# Reading a minibinder's interface with a RanBP2-type domain-containing protein

An aspartate set among methionines marks the site on our target, a RanBP2-type domain-containing protein. An 82-residue minibinder meets this site with its first helix and fifth strand. All structures and binding outcomes here are a model's predictions, and none comes from an experiment.

Target: MAKDWICEECEQDNAADEVECVACEAPRPAGSSASRFTGYKIARVVSVEAIPKTKLRAVKVQVDVDGSEELTIVTNARVDDGETRYIVVATVGSIVSIDGEDVEVKKATVGGRKSEGMVCDSPMLGWKGGAAGAAVFLPSTYTVGDEPPATRP

Starting binder: NEITEDVGGVRTVFIEVKNEEEMDRILYYYLAAQSLLNSPITRLIAYIRYVEDGKIYKLTIDIRKLSDDEYVIDLVFEVENQ

Predicted complex (target, then binder):
């Protein structure tokens, strides 16, 4: 679901279903569009388990505020469990950009463990200044289950 | 410094890395990036050489399609030389 948004040109509040600002007709910023981040979720790391003889980890994440929905993701990313480790996951069916190519995230069994998504880095999110190949982290002031912000906070 | 060969669904790449950070970045995109699942590749073989000491690792990724929406990915990461 798209969220309400504020026009960057004139600071007008706009409803989630507007594709351009109601005041100045500036187009909705690309990073705020639901279609760009469809299936991406801010997630809290619940646990991390190393997969023996690999550089991989099975990471359990909470993807809703109530903790009733968890995913398991296999990744080589360094993520710590705990209440302060909010990451961004692209769930199955999401489109991620890798080396300029759009790739649909698929369910897979990786290293003997089911993987239900990808941990996002800065390039996947279009964020400037972050390292490629390193998980992004968000402060716990963000809401688990929401789409990530369009720019690095 | 990548050299890519694609023969019969087997892709072979040669990669040089300076340190563990570069190694982790390469693995991130090959292991977690899903890009191989949208290609005809069923096996990736990556020879990864550390520039400073010449140590070579071999990463083998085998991809099996179970259905249109589900895959099995097996990985072997091993020292190729000392």
């Amino acid at each position: 679901m798209a969220k309400d948004w504020i026009c960057e040109e004139c600071e007008q509040d706009n409803a989630a279903d507007e594709v351009e600002c109601v005041a100045c007709e500036a187009p909705r910023p690309a990073g705020s569009s639901a279609s760009r981040f469809t299936g991406y979720k801010i997630a809290r790391v619940v646990s991390v388990e190393a997969i023996p003889k690999t550089k991989l980890r099975a990471v359990k994440v909470q993807v809703d505020v109530d903790g009733s929905e968890e995913l398991t993701i296999v990744t080589n990313a360094r993520v710590d469990d705990g209440e302060t480790r909010y990451i961004v996951v692209a769930t199955v069916g999401s489109i991620v950009s890798i080396d300029g190519e759009d790739v649909e995230v698929k369910k897979a069994t990786v290293g003997g463990r089911k993987s239900e998504g990808m941990v996002c880095d800065s390039p996947m999110l279009g964020w400037k200044g972050g390292a490629a190949g390193a998980a992004v982290f968000l402060p716990s002031t963000y809401t688990v289950g929401d789409e990530p912000p369009a720019t690095r906070p | 410094n990548e050299i890519t060969e694609d023969v019969g669904g087997v892709r072979t790449v040669f990669i040089e890395v300076k340190n563990e950070e570069e190694m982790d970045r390469i693995l991130y995109y090959y292991l977690a990036a899903q890009s191989l699942l949208n290609s005809p590749i069923t096996r990736l073989i990556a020879y990864i050489r550390y520039v400073e000491d010449g140590k070579i690792y071999k990463l083998t990724i085998d991809i099996r399609k179970l259905s249109d929406d589900e895959y099995v990915i097996d990985l072997v990461f091993e020292v190729e030389n000392q």

At the start, binder Tyr28 and Tyr29 touch that aspartate, target Asp121. Each mutant edits the binder and is compared with the parent, the best design so far. An edit is carried forward only when its mutant becomes the parent.

1. Q: Does alanine 33 to leucine sacrifice predicted binding strength? A: No, strength is about the same. Neither side chain at this helix position keeps in contact with the target, so the extra bulk seems to find no partner. Binder Glu70 loses its salt bridge to target Lys114 without evident cost.

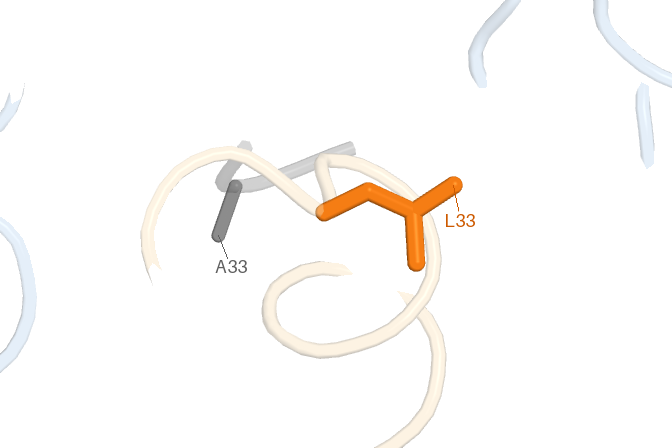
Alanine 33 to leucine, old binder overlaid on the new pose, with the old side chain gray, the new one orange and no target residue (otherwise blue) near enough to draw. Here and below, any dashes link polar atoms that lie close in one sampled model; some don't hold up in repeat predictions, and the text doesn't count them.

2. Q: If we change isoleucine 73 to methionine, do we lose affinity? A: No, predicted affinity is kept. This strand residue gives up target Ala108, but still touches Val110 and forms backbone hydrogen bonds with Thr109 and Gly111. Another sizeable hydrophobic side chain apparently serves equally well.

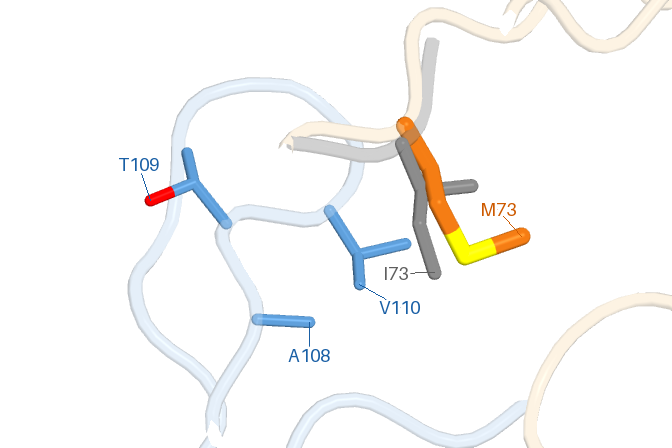
Isoleucine 73 to methionine, with target Ala108, Thr109 and Val110.

3. Q: Should I expect arginine 25 to methionine to leave binding intact, or change it? A: Expect it to stay intact. Both side chains reach from the helix to target Ala132, which suggests that the positive charge is dispensable.

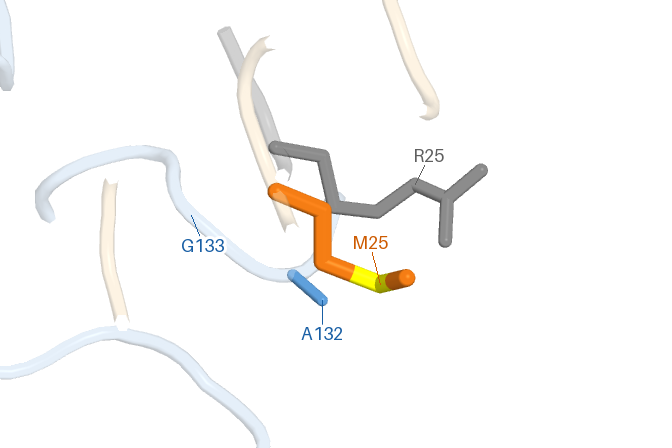
Arginine 25 to methionine, with target Ala132 and Gly133.

4. Q: Does leucine 27 to valine sacrifice binding strength? A: No, computed strength is preserved. This helix residue trades target Lys55 for Asn76. Binder Tyr29 and Gln34 lose hydrogen bonds while Tyr28 gains a backbone bond to target Asn76, so the shifts may offset each other.

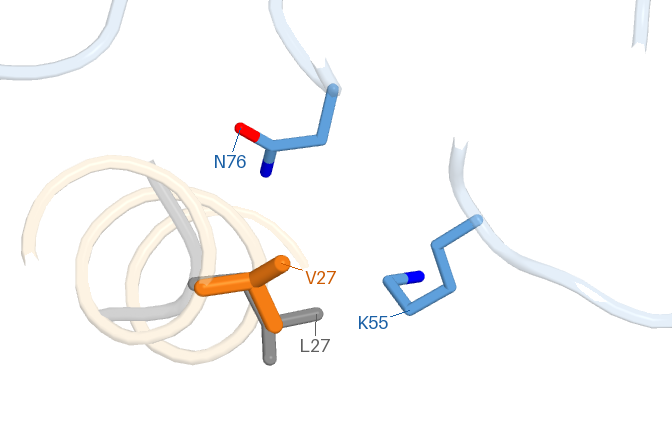
Leucine 27 to valine, with target Lys55 and Asn76.

5. Q: If we change leucine 75 to valine, do we lose affinity? A: No, we gain predicted affinity, and this mutant becomes the parent. Leucine only grazes target Leu56, Val110 and Gly111, whereas valine settles against Leu56. Its short, branched side chain suits a strand and probably fits this hydrophobic patch more neatly.

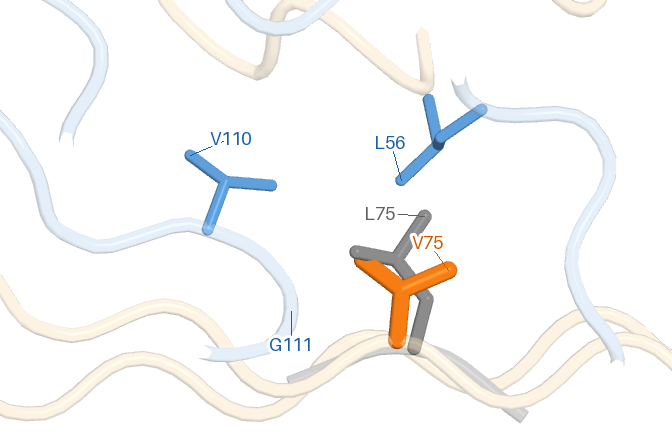
Leucine 75 to valine, with target Leu56, Val110 and Gly111.

6. Q: Should I expect asparagine 81 to proline to leave binding intact, or change it? A: Leave it intact, by the prediction. The position lies at the end of the fifth strand, where neither residue has a lasting contact with the target.

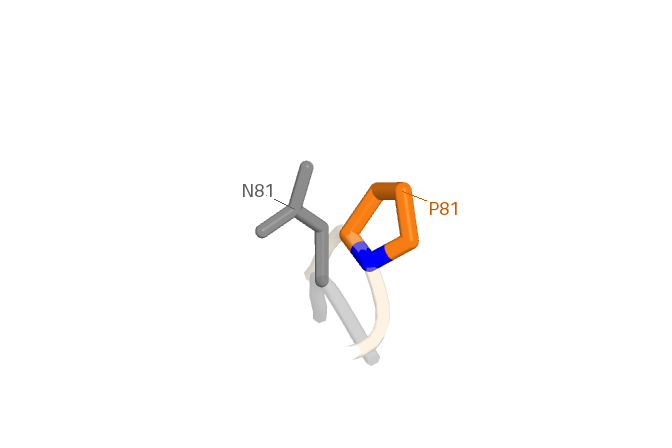
Asparagine 81 to proline, with no target residue near enough to draw.

7. Q: Does isoleucine 26 to alanine sacrifice binding strength? A: No, modelled strength improves, and Ala26 joins Val75 in the parent. Neither residue at this helix position steadily touches the target. Elsewhere, binder Tyr29 reaches target Met118, binder Val75 reaches target Thr54, and binder Phe77 pairs its backbone with target Lys53, though some helix contacts lapse. Less bulk may let the helix and strand settle differently.

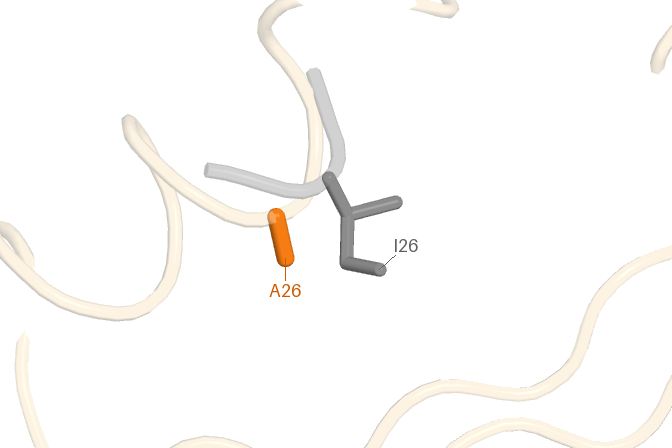
Isoleucine 26 to alanine, with no target residue in range.

8. Q: If we change isoleucine 15 to glutamate, do we lose affinity? A: Yes, predicted affinity falls sharply. This second-strand position has no stable target contact before or after, yet the contacts gained with Ala26 disappear. A charge in place of a hydrophobic side chain plausibly disturbs the binder's own fold.

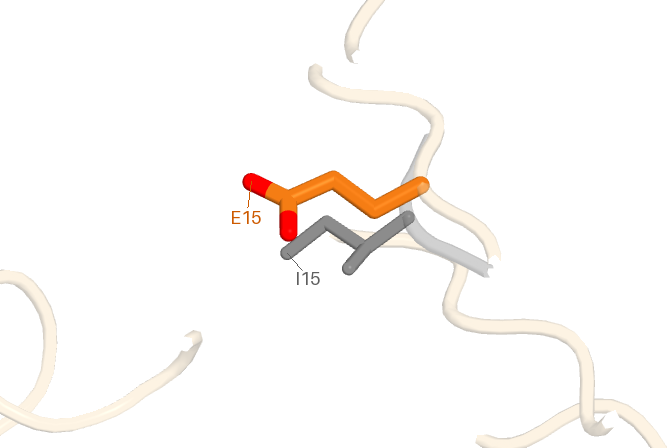
Isoleucine 15 to glutamate, with no target residue near enough to show.

9. Q: Should I expect glutamine 34 to alanine to leave binding intact, or change it? A: Expect a change, much for the worse. From the helix, glutamine touches target Val105 and hydrogen-bonds to the backbone of Lys106. Alanine does neither, probably because it lacks both the reach and the amide.

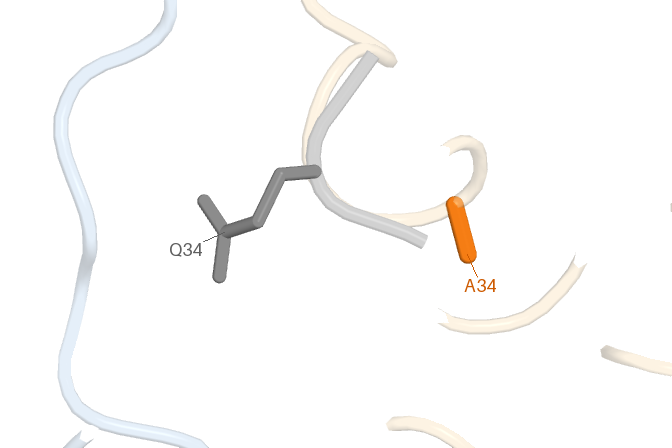
Glutamine 34 to alanine, old binder overlaid on the new pose, with no target residue in range.

10. Q: Does phenylalanine 77 to tyrosine sacrifice binding strength? A: Yes, predicted strength is sacrificed. Either strand residue rests against target Thr54 and Lys55 and pairs its backbone with Lys53, so these contacts do not explain the loss. The added hydroxyl may be awkward to accommodate.

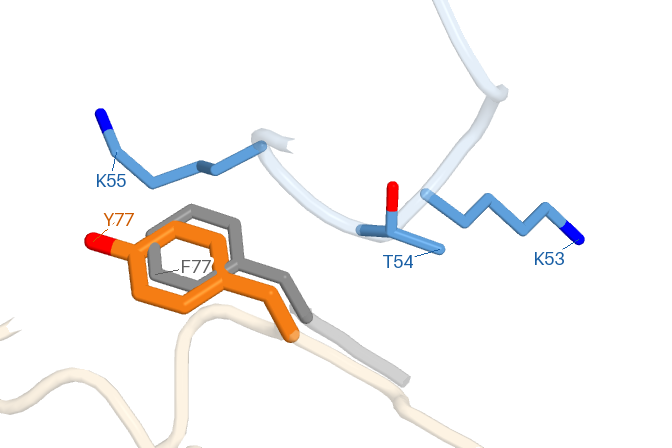
Phenylalanine 77 to tyrosine, with target Lys53, Thr54 and Lys55.

11. Q: If we change valine 72 to threonine, do we lose affinity? A: No, computed affinity is kept. These similarly shaped strand residues only brush target Thr109, so added polarity seems to matter little. Binder Tyr71 loses its backbone pairing with target Lys107 at no apparent cost.

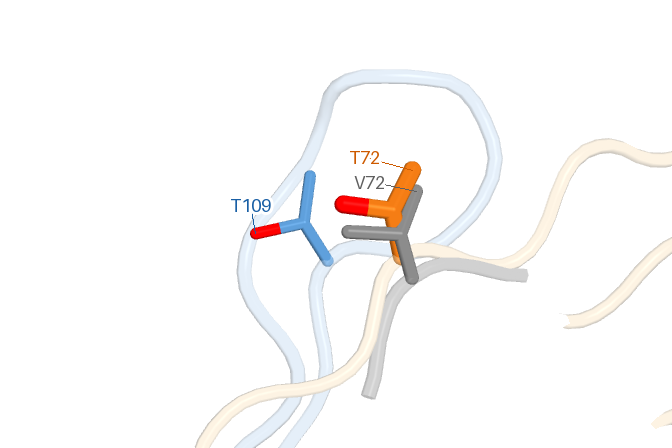
Valine 72 to threonine, with target Thr109.

12. Q: Should I expect alanine 32 to phenylalanine to leave binding intact, or change it? A: Change it, for the worse in the prediction. Alanine sits on the helix against target Met118. The ring also reaches target Val74 and Thr75, but binder Tyr29 loses its hold on Met118. Despite touching more of the target, the larger side chain may crowd a close fit.

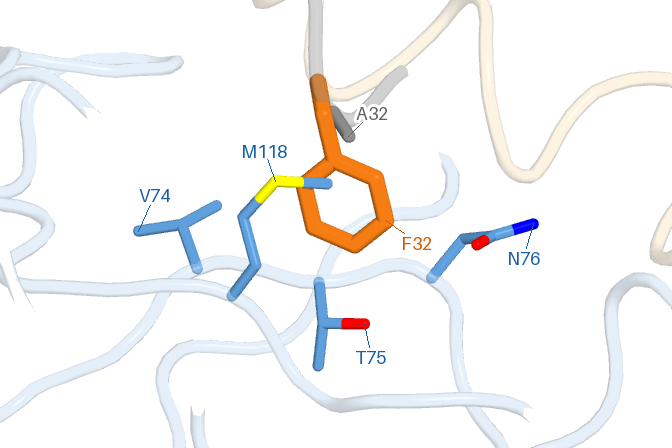
Alanine 32 to phenylalanine, with target Val74, Thr75, Asn76 and Met118.

13. Q: Does valine 72 to serine sacrifice binding strength? A: No, modelled strength is preserved. Serine, like valine and threonine, merely skims target Thr109. This strand position appears to need neither branching nor a hydrophobic surface.

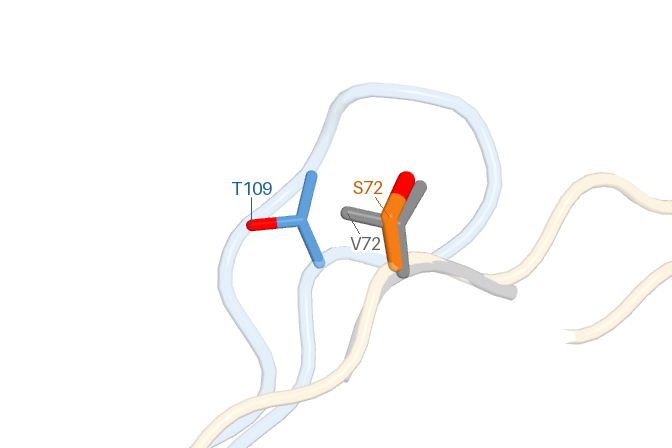
Valine 72 to serine, with target Thr109.

14. Q: If we change arginine 25 to glutamate, do we lose affinity? A: Yes, predicted affinity falls steeply. The helix residue's contact moves from target Gly133 to Ala132. Binder Asp24 loses its salt bridge to target Lys55, and binder Tyr29 no longer lies against target Met118 and Asp121. Since neutral methionine is tolerated in an earlier parent, the likely trouble is negative charge on an already acidic stretch of helix.

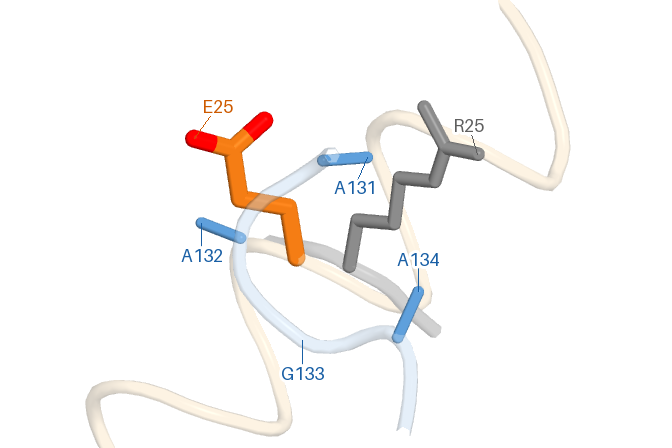
Arginine 25 to glutamate, with target Ala131, Ala132, Gly133 and Ala134.

15. Q: Should I expect glutamine 34 to proline to leave binding intact, or change it? A: Expect a change for the worse. Like alanine, proline loses the contact with target Val105 and the hydrogen bond to Lys106, which again points to glutamine's side chain. Proline can also distort a helix, and the contacts do not explain why it costs less than alanine.

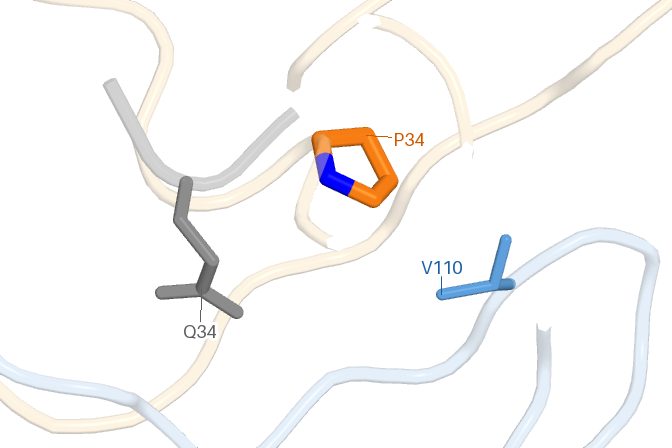
Glutamine 34 to proline, old binder overlaid on the new pose, with target Val110.

16. Q: Does phenylalanine 77 to glutamine sacrifice binding strength? A: Yes, a great deal of predicted strength. Glutamine still touches target Lys55 and hydrogen-bonds to its backbone, but loses Thr54 and the backbone pairing with Lys53. Taken with the tyrosine mutant, this suggests that a nonpolar ring best seats this part of the strand.

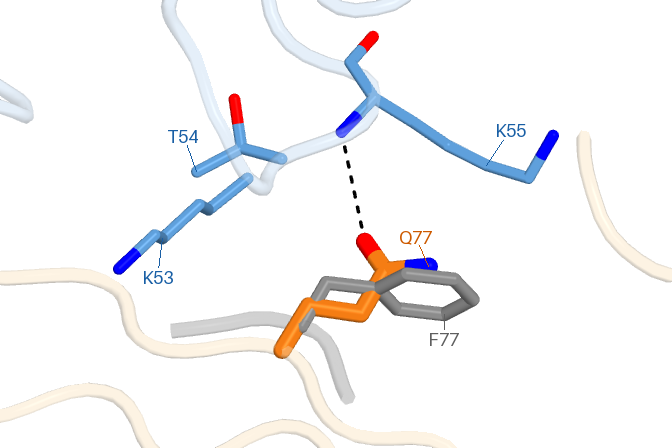
Phenylalanine 77 to glutamine, with target Lys53, Thr54 and Lys55.

17. Q: If we change asparagine 81 to proline in the present parent, do we lose affinity? A: No, we gain computed affinity, and this mutant becomes the parent. The strand-end position still has no lasting target contact, while on the helix binder Met23 reaches target Lys55 and binder Leu27 reaches target Asn76, among other shifts. The same edit is neutral without Ala26, so its effect may depend on that background, but the contacts give no clear cause.

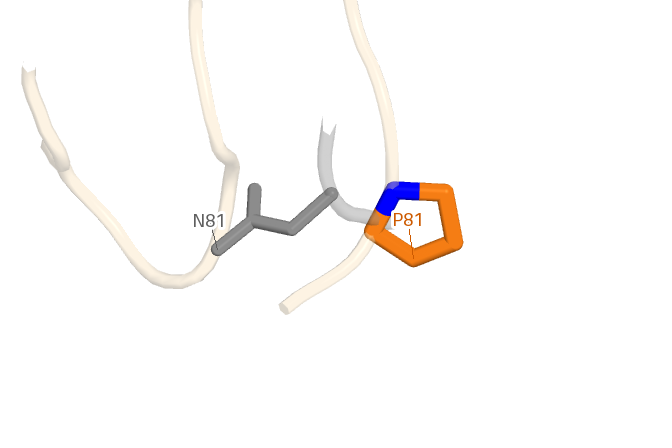
Asparagine 81 to proline, with no target residue in range.

18. Q: Should I expect isoleucine 73 to serine to leave binding intact, or change it? A: Change it, with a large predicted loss. Serine keeps the strand's backbone bonds to target Thr109 and Gly111 and still touches Val110, while several helix contacts rearrange. Because methionine is tolerated here, the missing ingredient is probably hydrophobic bulk.

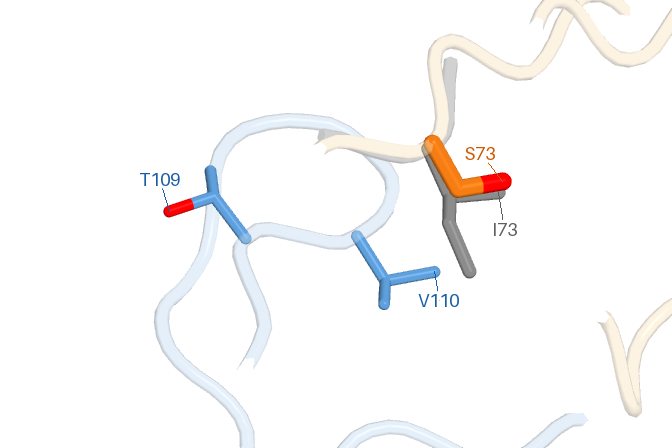
Isoleucine 73 to serine, with target Thr109 and Val110.

The best design is mutant 17, which combines leucine 75 to valine, isoleucine 26 to alanine and asparagine 81 to proline. It is predicted to bind far better than the start, and its interface is modelled with confidence.

Final binder: NEITEDVGGVRTVFIEVKNEEEMDRALYYYLAAQSLLNSPITRLIAYIRYVEDGKIYKLTIDIRKLSDDEYVIDVVFEVEPQ

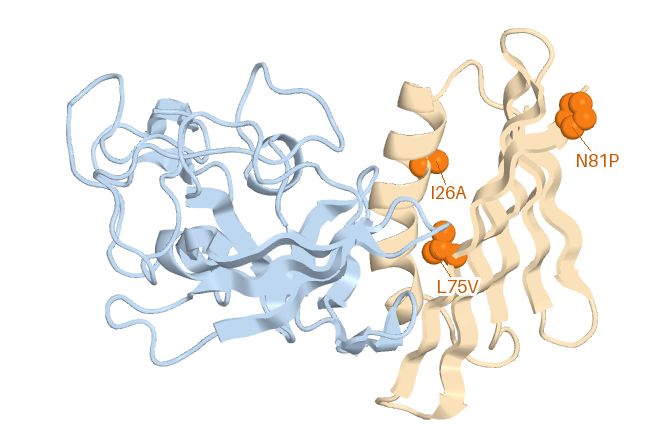
The final complex, with the target pale blue, the binder pale orange and side chains that differ from the start as orange spheres.

The predictions favor a binder strand whose residues 71, 73 and 77 pair their backbones with target Thr109, Gly111 and Lys53. That strand does best with a sizeable hydrophobic residue at 73, compact valine at 75 against target Leu56, and phenylalanine at 77. On the binder helix, they favor small alanine at 32 against target Met118 and glutamine at 34 beside target Lys106. Binder Tyr28 and Tyr29 engage target Asp121, and binder Glu20 and Asp24 form salt bridges with target Lys55, although no mutant tests those positions.

Away from the interface, the predictions favor binder Ala26 and, alongside it, Pro81. Binder positions 27, 33 and 72 tolerate the edits tried. The choices to avoid are glutamate at 15 or 25, a bulky ring at 32, alanine or proline at 34, and more polar side chains at 73 or 77.